# Designing a minibinder against a winged helix-turn-helix protein

How do you hold on to the edge of a β-sheet? Its backbone offers hydrogen bonds, but water offers those too, so a partner must also suit the side chains nearby. Here, that means a greasy patch bordered by charges. Our target is a winged helix-turn-helix domain-containing protein from Sphaerotilaceae, and our binder has 81 residues.

The target sequence: MHQEKRTTPEKEAALKALRNEFIGTDAGTQGQRALAALRLFPLTTFELSRCLDVYHPPARIKELRQAGHNIVTLRETVTTEAGVKHSLGKYVLLREAGEERAA

The starting binder: DNNEVEITLDFDKNGNLIRVTVEYPDRTEVYDLKGYSKSEAERIVRRIVRRALLEYPEVTIEFKGEGEEVDKWIDFVISVL

This is the structural model for those sequences.
């Protein structure tokens, strides 16, 4: 059992507060929520969908990258209750658009 | 794929990191880490990750393994990004 994959109550509360700050179902608003949250935490695809109402996380991340944000993707193996292994994405914002790259 | 790098970490059944594969747009590098101490492996992984981030705008890091030791490796990699 990998407890580190759970969202802490503090992280969940912060994500839900951001969800309430940027209300809307359009892709642009979902991207705004994702970016705001990535400034604070690395985010899994699960957290994006369940806590921030970002329903297609890879698509929103691609759009953020196209806007110039440097986001690293981590892929982790997750085993379901049925014993099926699959890959789970986690995203880390390194630099926002317009920021200089560290040497 | 123009500016993408994929870094794959492979683990044995005990969570020991045994191989790192780095897929650059123009070449693939393979690092056999069997027999390395954890600290040696960490230094090598840090160097690989930091160089990829310096040179490429789009980096993906895949962890092919699971368990407590693999989770520690994930935390380590996040810490050196």
């Amino acid at each position: 059992m990998h407890q580190e994959k759970r969202t802490t109550p503090e992280k969940e509360a912060a994500l839900k507060a951001l969800r309430n700050e940027f209300i809307g179902t359009d892709a642009g608003t979902q991207g705004q929520r994702a970016l705001a949250a990535l400034r604070l935490f690395p985010l899994t695809t699960f957290e994006l969908s369940r806590c921030l109402d970002v329903y297609h996380p890879p698509a929103r991340i691609k759009e953020l990258r196209q806007a110039g944000h440097n986001i690293v993707t981590l892929r982790e193996t997750v085993t379901t209750e049925a014993g099926v292994k699959h890959s789970l994405g986690k995203y880390v914002l390194l630099r926002e658009a317009g920021e200089e790259r560290a040497a | 794929d123009n500016n993408e790098v994929e870094i794959t970490l492979d683990f044995d059944k005990n969570g020991n990191l045994i191989r790192v594969t780095v897929e650059y747009p123009d070449r693939t590098e393979v690092y056999d880490l069997k027999g390395y101490s954890k600290s040696e492996a960490e230094r090598i992984v840090r160097r690989i990750v930091r160089r990829a981030l310096l040179e490429y705008p789009e980096v993906t890091i895949e962890f092919k393994g699971e368990g407590e030791e693999v989770d520690k490796w994930i935390d380590f990699v996040i810490s050196v990004l």

The binder's fourth strand runs along the target's, with V59, I61 and F63 making backbone hydrogen bonds to target T73, R75 and T77. Binder L53, I61, F63, I78 and L81 cover the patch formed by target V72, L74, V92 and L94.

All the structures and binding effects we'll see are model predictions, and experiments might disagree. We compare each mutant with the baseline, the best design so far, and only an improvement is carried forward.

## L54R and I74V

Binder L54, in the first helix, has no steady contact with the target, while I74, in the second, rests against target E76. Here's what the pair does in the prediction: it raises affinity, and this becomes our baseline.

V74 still rests on E76, and R54 finds no lasting partner. Replacing a leucine with arginine may suit a position near solvent, but the contacts don't explain the gain or tell us which mutation deserves it.

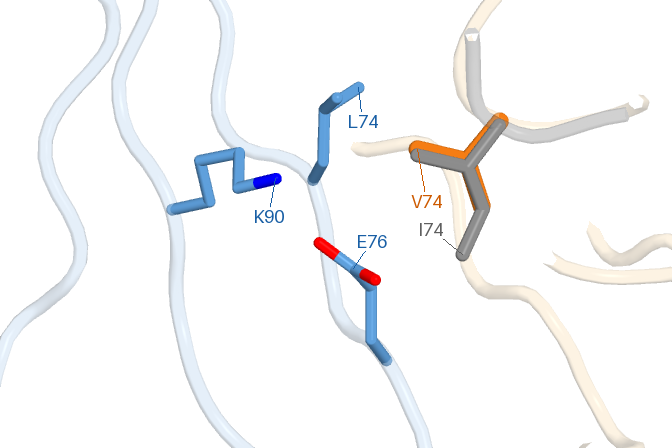
I74V near target L74, E76 and K90, with the old side chain in gray, the new one in orange and target residues in blue. Here and below, any dashes link polar atoms that lie close in one sampled model; the text goes by what most predictions agree on, which may be fewer bonds.

## R54E and E68H

Now we reverse the charge at binder position 54 and put histidine at 68, in the second helix. Neither old residue touches the target consistently. In this binder, the mutations leave predicted binding about the same, so the baseline stays.

E54 only grazes target R101, H68 has no steady partner, and binder E66 loses its contact with target T77. Position 54 apparently needn't be positive.

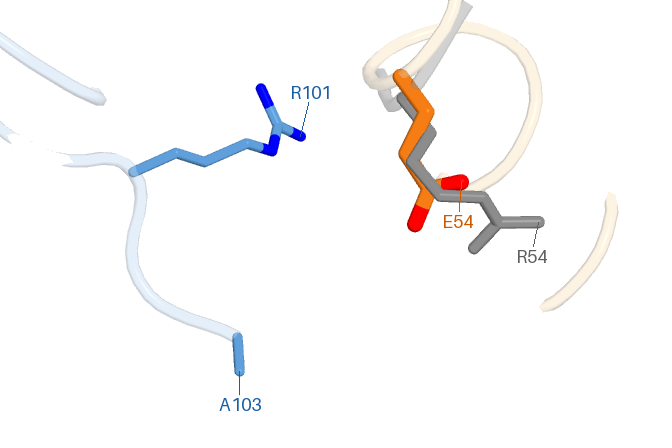
R54E with target R101 and A103.

## E58Q and I61E

Both positions lie on the pairing strand. Binder E58 forms a salt bridge with target R65, and I61 lies against target L74 while its backbone bonds to T73 and R75. Honestly, this mutant looks like a big step backward in the prediction.

No reliable pose emerges, so we can't read off new contacts. Burying a carboxylate against leucine would be costly, which makes I61E a plausible culprit, though the charge at 58 is gone too.

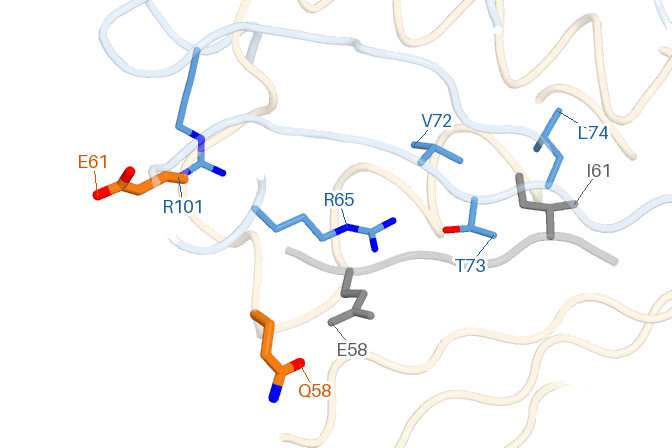
I61E and E58Q, laid onto the baseline's pose, near target R65, V72, T73 and L74.

## E58Y and D71N

These mutations remove binder E58's salt bridge to target R65 and D71's to target K5. D71, in the second helix, also sits near the like charge of target E76. With both changes, the predicted association seems to hold, and we keep the baseline.

Y58 lies against R65, while N71 just brushes target R6 and E76. Neither salt bridge appears essential, perhaps because packing and relief from repulsion compensate.

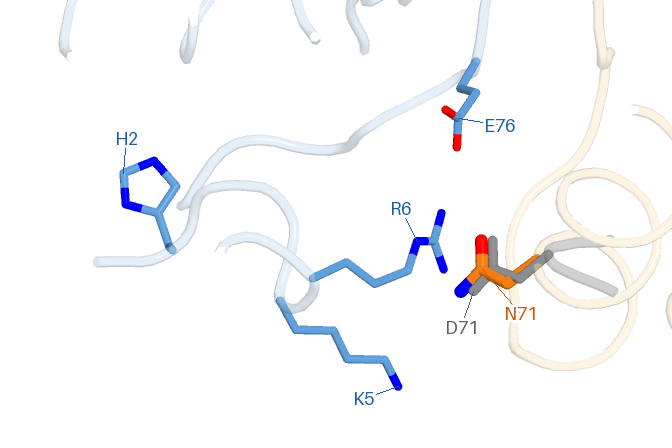
D71N among target H2, K5, R6 and E76.

## E58Q and I61W

Again binder E58 gives up its charge opposite target R65, and this time I61, over target L74, becomes tryptophan. If the binder takes on these mutations, its engagement with the target is predicted to be severely impaired.

W61 keeps the backbone bonds and the L74 contact, and binder I78 now reaches target V92. But Q58 has no steady contact, and binder V59 loses its backbone bond to target T73. The bulky ring may pry up that end of the strand, although we can't clear E58Q.

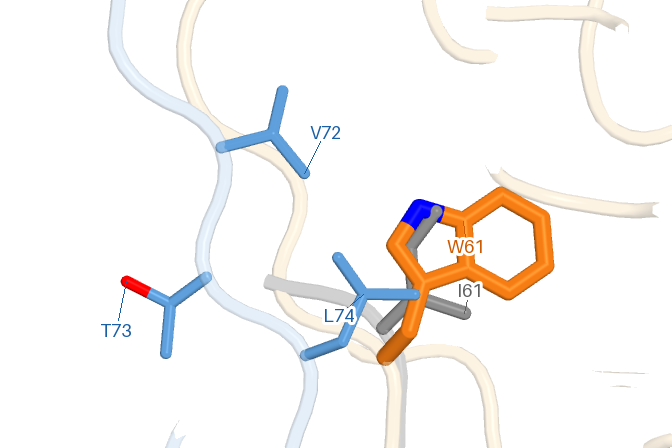
I61W beside target V72, T73 and L74.

## K38R and E58I

Binder K38, in the first helix, makes no lasting target contact, and E58 is still paired with target R65. Here's what these mutations do: they raise computed affinity. We carry both into the new baseline.

R38 also lacks a steady partner, while I58 packs against R65. Remember that arginine has a hydrocarbon stem as well as a charged tip. Isoleucine may exploit that stem, and its β-branching suits a strand, but K38R could share the credit.

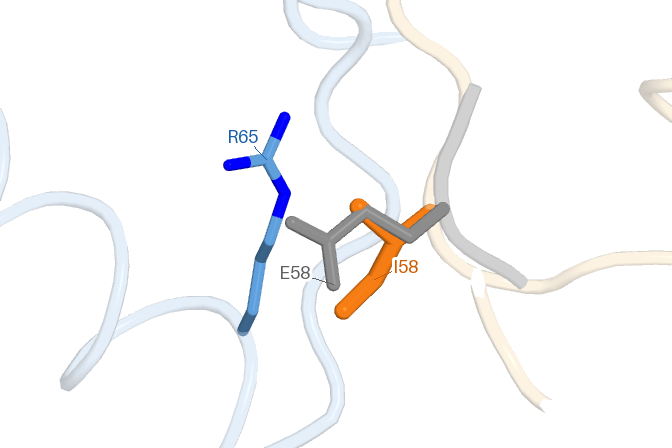
E58I next to target R65.

## E6D and E66D

Here we shorten two glutamates. Binder E6, on the first strand, makes a salt bridge with target R75. E66, in a loop, touches target T77, hydrogen bonds to T79 and pairs with K85. In this binder, the shortening is predicted to make little difference, and the baseline stands.

D66 keeps all those interactions, but D6 no longer holds R75. That bridge probably contributes little.

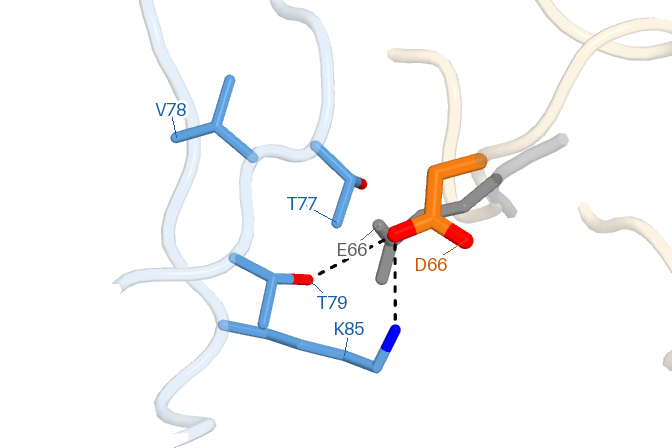
E66D beside target T77, V78, T79 and K85.

## E6K and L81I

Next we reverse the charge of binder E6, the partner of target R75, and reshape the terminal L81, which nestles against target V72, V92 and L94. Honestly, the prediction looks like a wash, so neither mutation stays.

K6 has no steady contact, and I81 keeps only V72. An aliphatic side chain of the same size seems to be enough at 81, even with less packing.

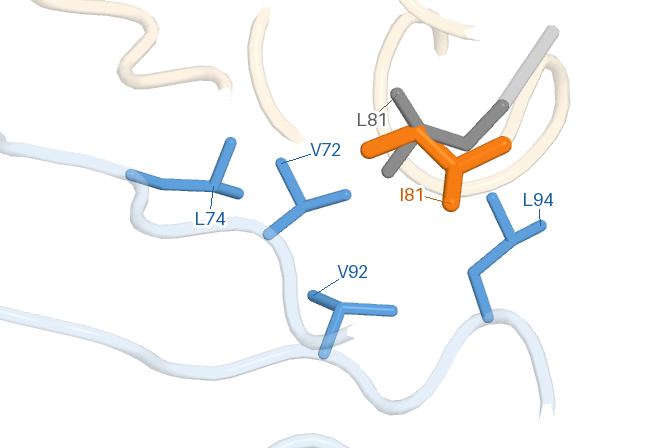
L81I with target V72, L74, V92 and L94.

## T60V and E66D

Binder T60 sits on the pairing strand against target T73 and R75, and E66 reaches target T77, T79 and K85. With these mutations, the modelled association seems to hold, leaving the baseline in place.

V60 makes the same contacts, so shape probably matters more here than the hydroxyl. D66 keeps T77 and T79 but this time misses K85, suggesting another dispensable salt bridge.

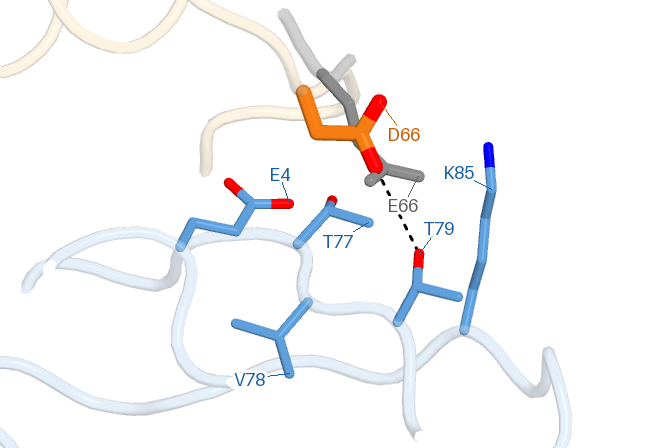
E66D near target E4, T77, V78, T79 and K85.

## L53Q and L81Y

Both binder leucines touch target L94: L53 from the first helix, and L81 from the chain's end, where it also meets V72 and V92. If the binder takes on this pair, its engagement is expected to be greatly weakened.

Q53 still touches L94 and gains a hydrogen bond to target N70, while Y81 retains only L94. Binder I61 and D75 pick up target V72 and H2, respectively. Those additions apparently can't repay a more polar, poorly fitting cover over the greasy patch, and either mutation could be responsible.

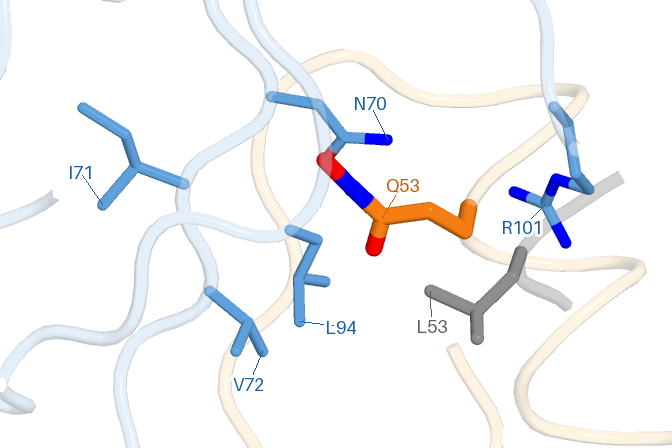
L53Q among target N70, I71, V72, L94 and R101.

## V59F and L81W

Now we try two aromatics. Binder V59 bonds through its backbone to target T73, and L81 covers target V72, V92 and L94. Here's what the rings do: they sharply lower predicted affinity.

Yet F59 keeps its backbone bond and gains target V72, W81 adds target L74, and binder D71 no longer sits close to target E76. The contacts don't explain the loss. Perhaps two large rings meeting at V72 strain the fit.

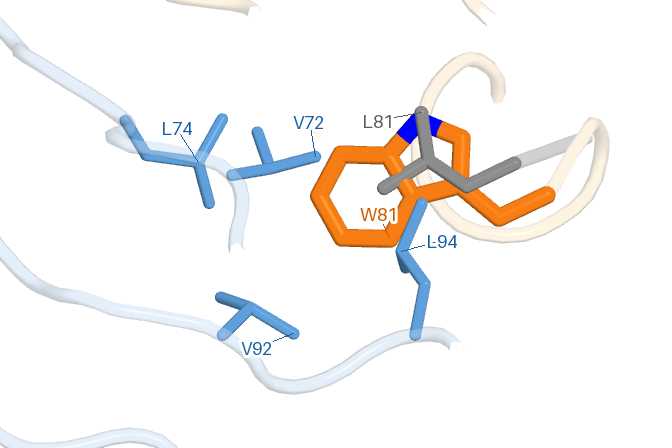
L81W against target V72, L74, V92 and L94.

## V59H and I61S

Binder V59 and I61 supply the backbone bonds to target T73, with I61 also bonding to R75 and covering L74. In this binder, histidine and serine there greatly reduce predicted binding.

The pose changes. H59 now touches target R65 and G68, hydrogen bonding to the G68 backbone, and S61 has no lasting contact. Side chains can't simply be ignored where the backbone makes the bonds: valine and isoleucine likely help hold this strand in place.

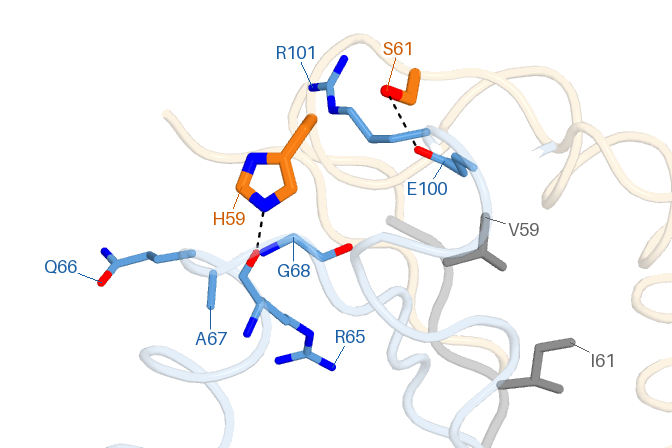
V59H and I61S, with the baseline binder laid onto the mutant's pose, near target R65, Q66, G68 and R101.

## I61L and E62I

Binder I61, over target L74, becomes its isomer, and neighboring E62, which leans on target R75, loses its charge. Honestly, this mutant looks about level in the prediction, so the baseline remains.

L61 keeps its backbone bonds, though the L74 contact drops out, and I62 still leans on R75. Compared with glutamate, tryptophan and serine, leucine suggests that 61 needs moderate, nonpolar bulk more than any particular contact.

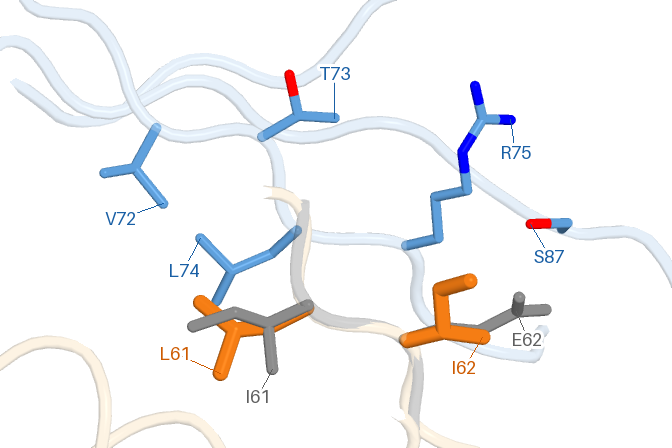
I61L and E62I along target V72, T73, L74, R75 and S87.

## E6D and L81N

We shorten binder E6, opposite target R75, and put an amide in place of L81 on target V72, V92 and L94. With these mutations, the predicted association deteriorates badly.

D6 loses the salt bridge, and N81 trades its packing for a hydrogen bond to the L94 backbone. Binder V59 and I61 now touch target V72, and binder R50 meets target R101. Since E6D was tolerated earlier, L81N is the likely cause, probably because it leaves the patch without a nonpolar cap.

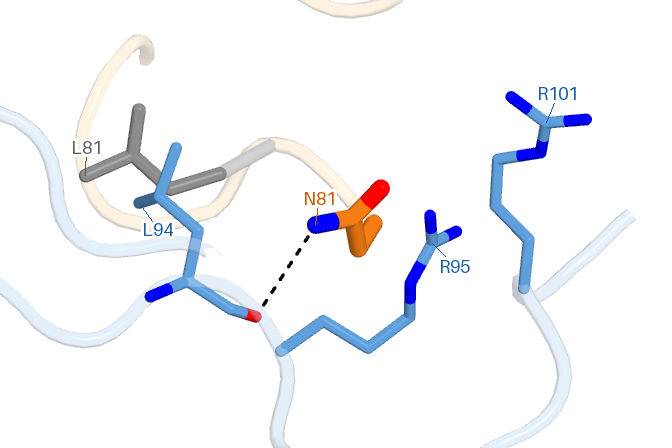
L81N, with the baseline binder laid onto the mutant's pose, near target L94, R95 and R101.

## V59I and E62Q

Binder V59 bonds to the backbone of target T73, and E62 rests on target R75. If the binder takes on these two mutations, its predicted engagement is preserved, and we keep the baseline.

I59 retains the bond and adds contact with target V72, to no evident benefit. Q62 still rests on R75, so, as with isoleucine, this position seems not to need a charge.

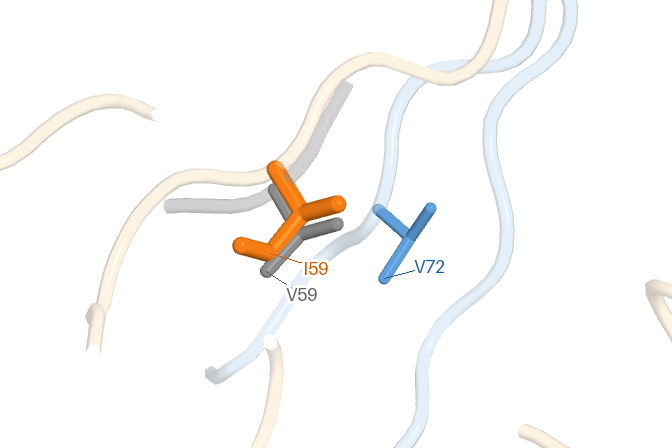
V59I beside target V72.

## I58K and F63Y

Binder I58 packs against target R65, while F63 covers target L74 and makes backbone bonds with R75 and T77. Here's what these mutations do: they lower predicted affinity, so neither is kept.

Y63 preserves the phenylalanine's contacts. K58 still touches R65 but brings positive charges together. Repulsion is the natural suspect, though the added hydroxyl may cost something too.

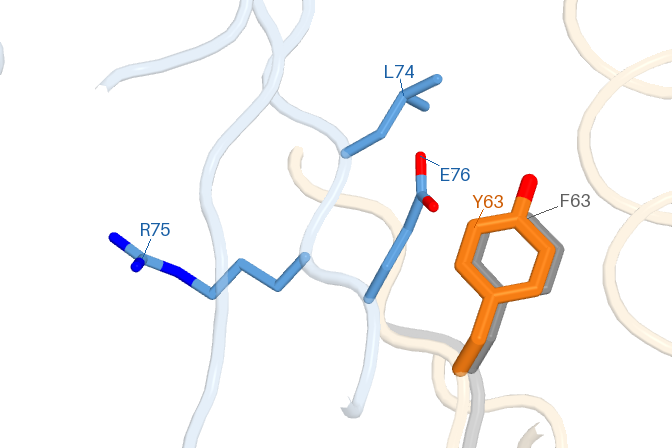
F63Y with target L74, R75 and E76.

## The resulting design

The best design carries K38R, L54R, E58I and I74V. It is predicted to bind far better than the start, with a confidently modelled interface.

Its sequence: DNNEVEITLDFDKNGNLIRVTVEYPDRTEVYDLKGYSRSEAERIVRRIVRRALREYPIVTIEFKGEGEEVDKWVDFVISVL

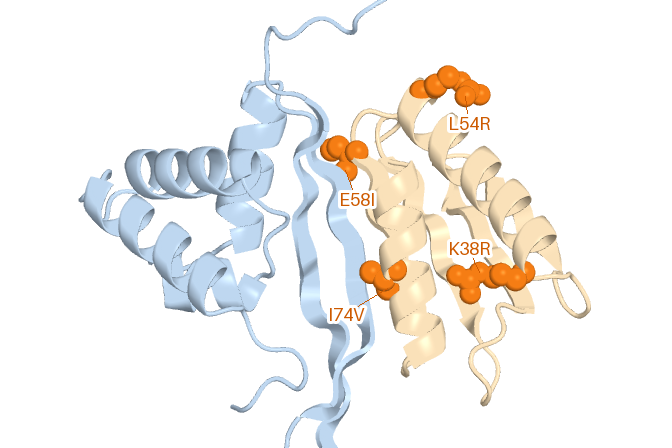
The whole complex, with the target in pale blue, the binder in pale orange and the side chains that differ from the start as orange spheres.

## What this target wants

The predictions favor a binder strand paired with target T73 through T77, backed by a close-fitting nonpolar cover over V72, L74, V92 and L94. On the binder, that means valine or isoleucine at 59, isoleucine or leucine at 61, and leucine or isoleucine at 81. Mutants with polar or large aromatic residues at these positions all fare much worse, though each carries a second mutation. L53, F63 and I78 complete the cover and are sensible to keep, on thinner evidence.

Around the rim, the predictions are more permissive. Binder positions 60 and 62 accept polar or nonpolar side chains, and the salt bridges from 6, 66 and 71 each seem expendable. Opposite target R65, they favor isoleucine at 58 and caution against lysine. Above all, they argue against trading well-fitted aliphatic packing for an extra hydrogen bond or a bigger ring.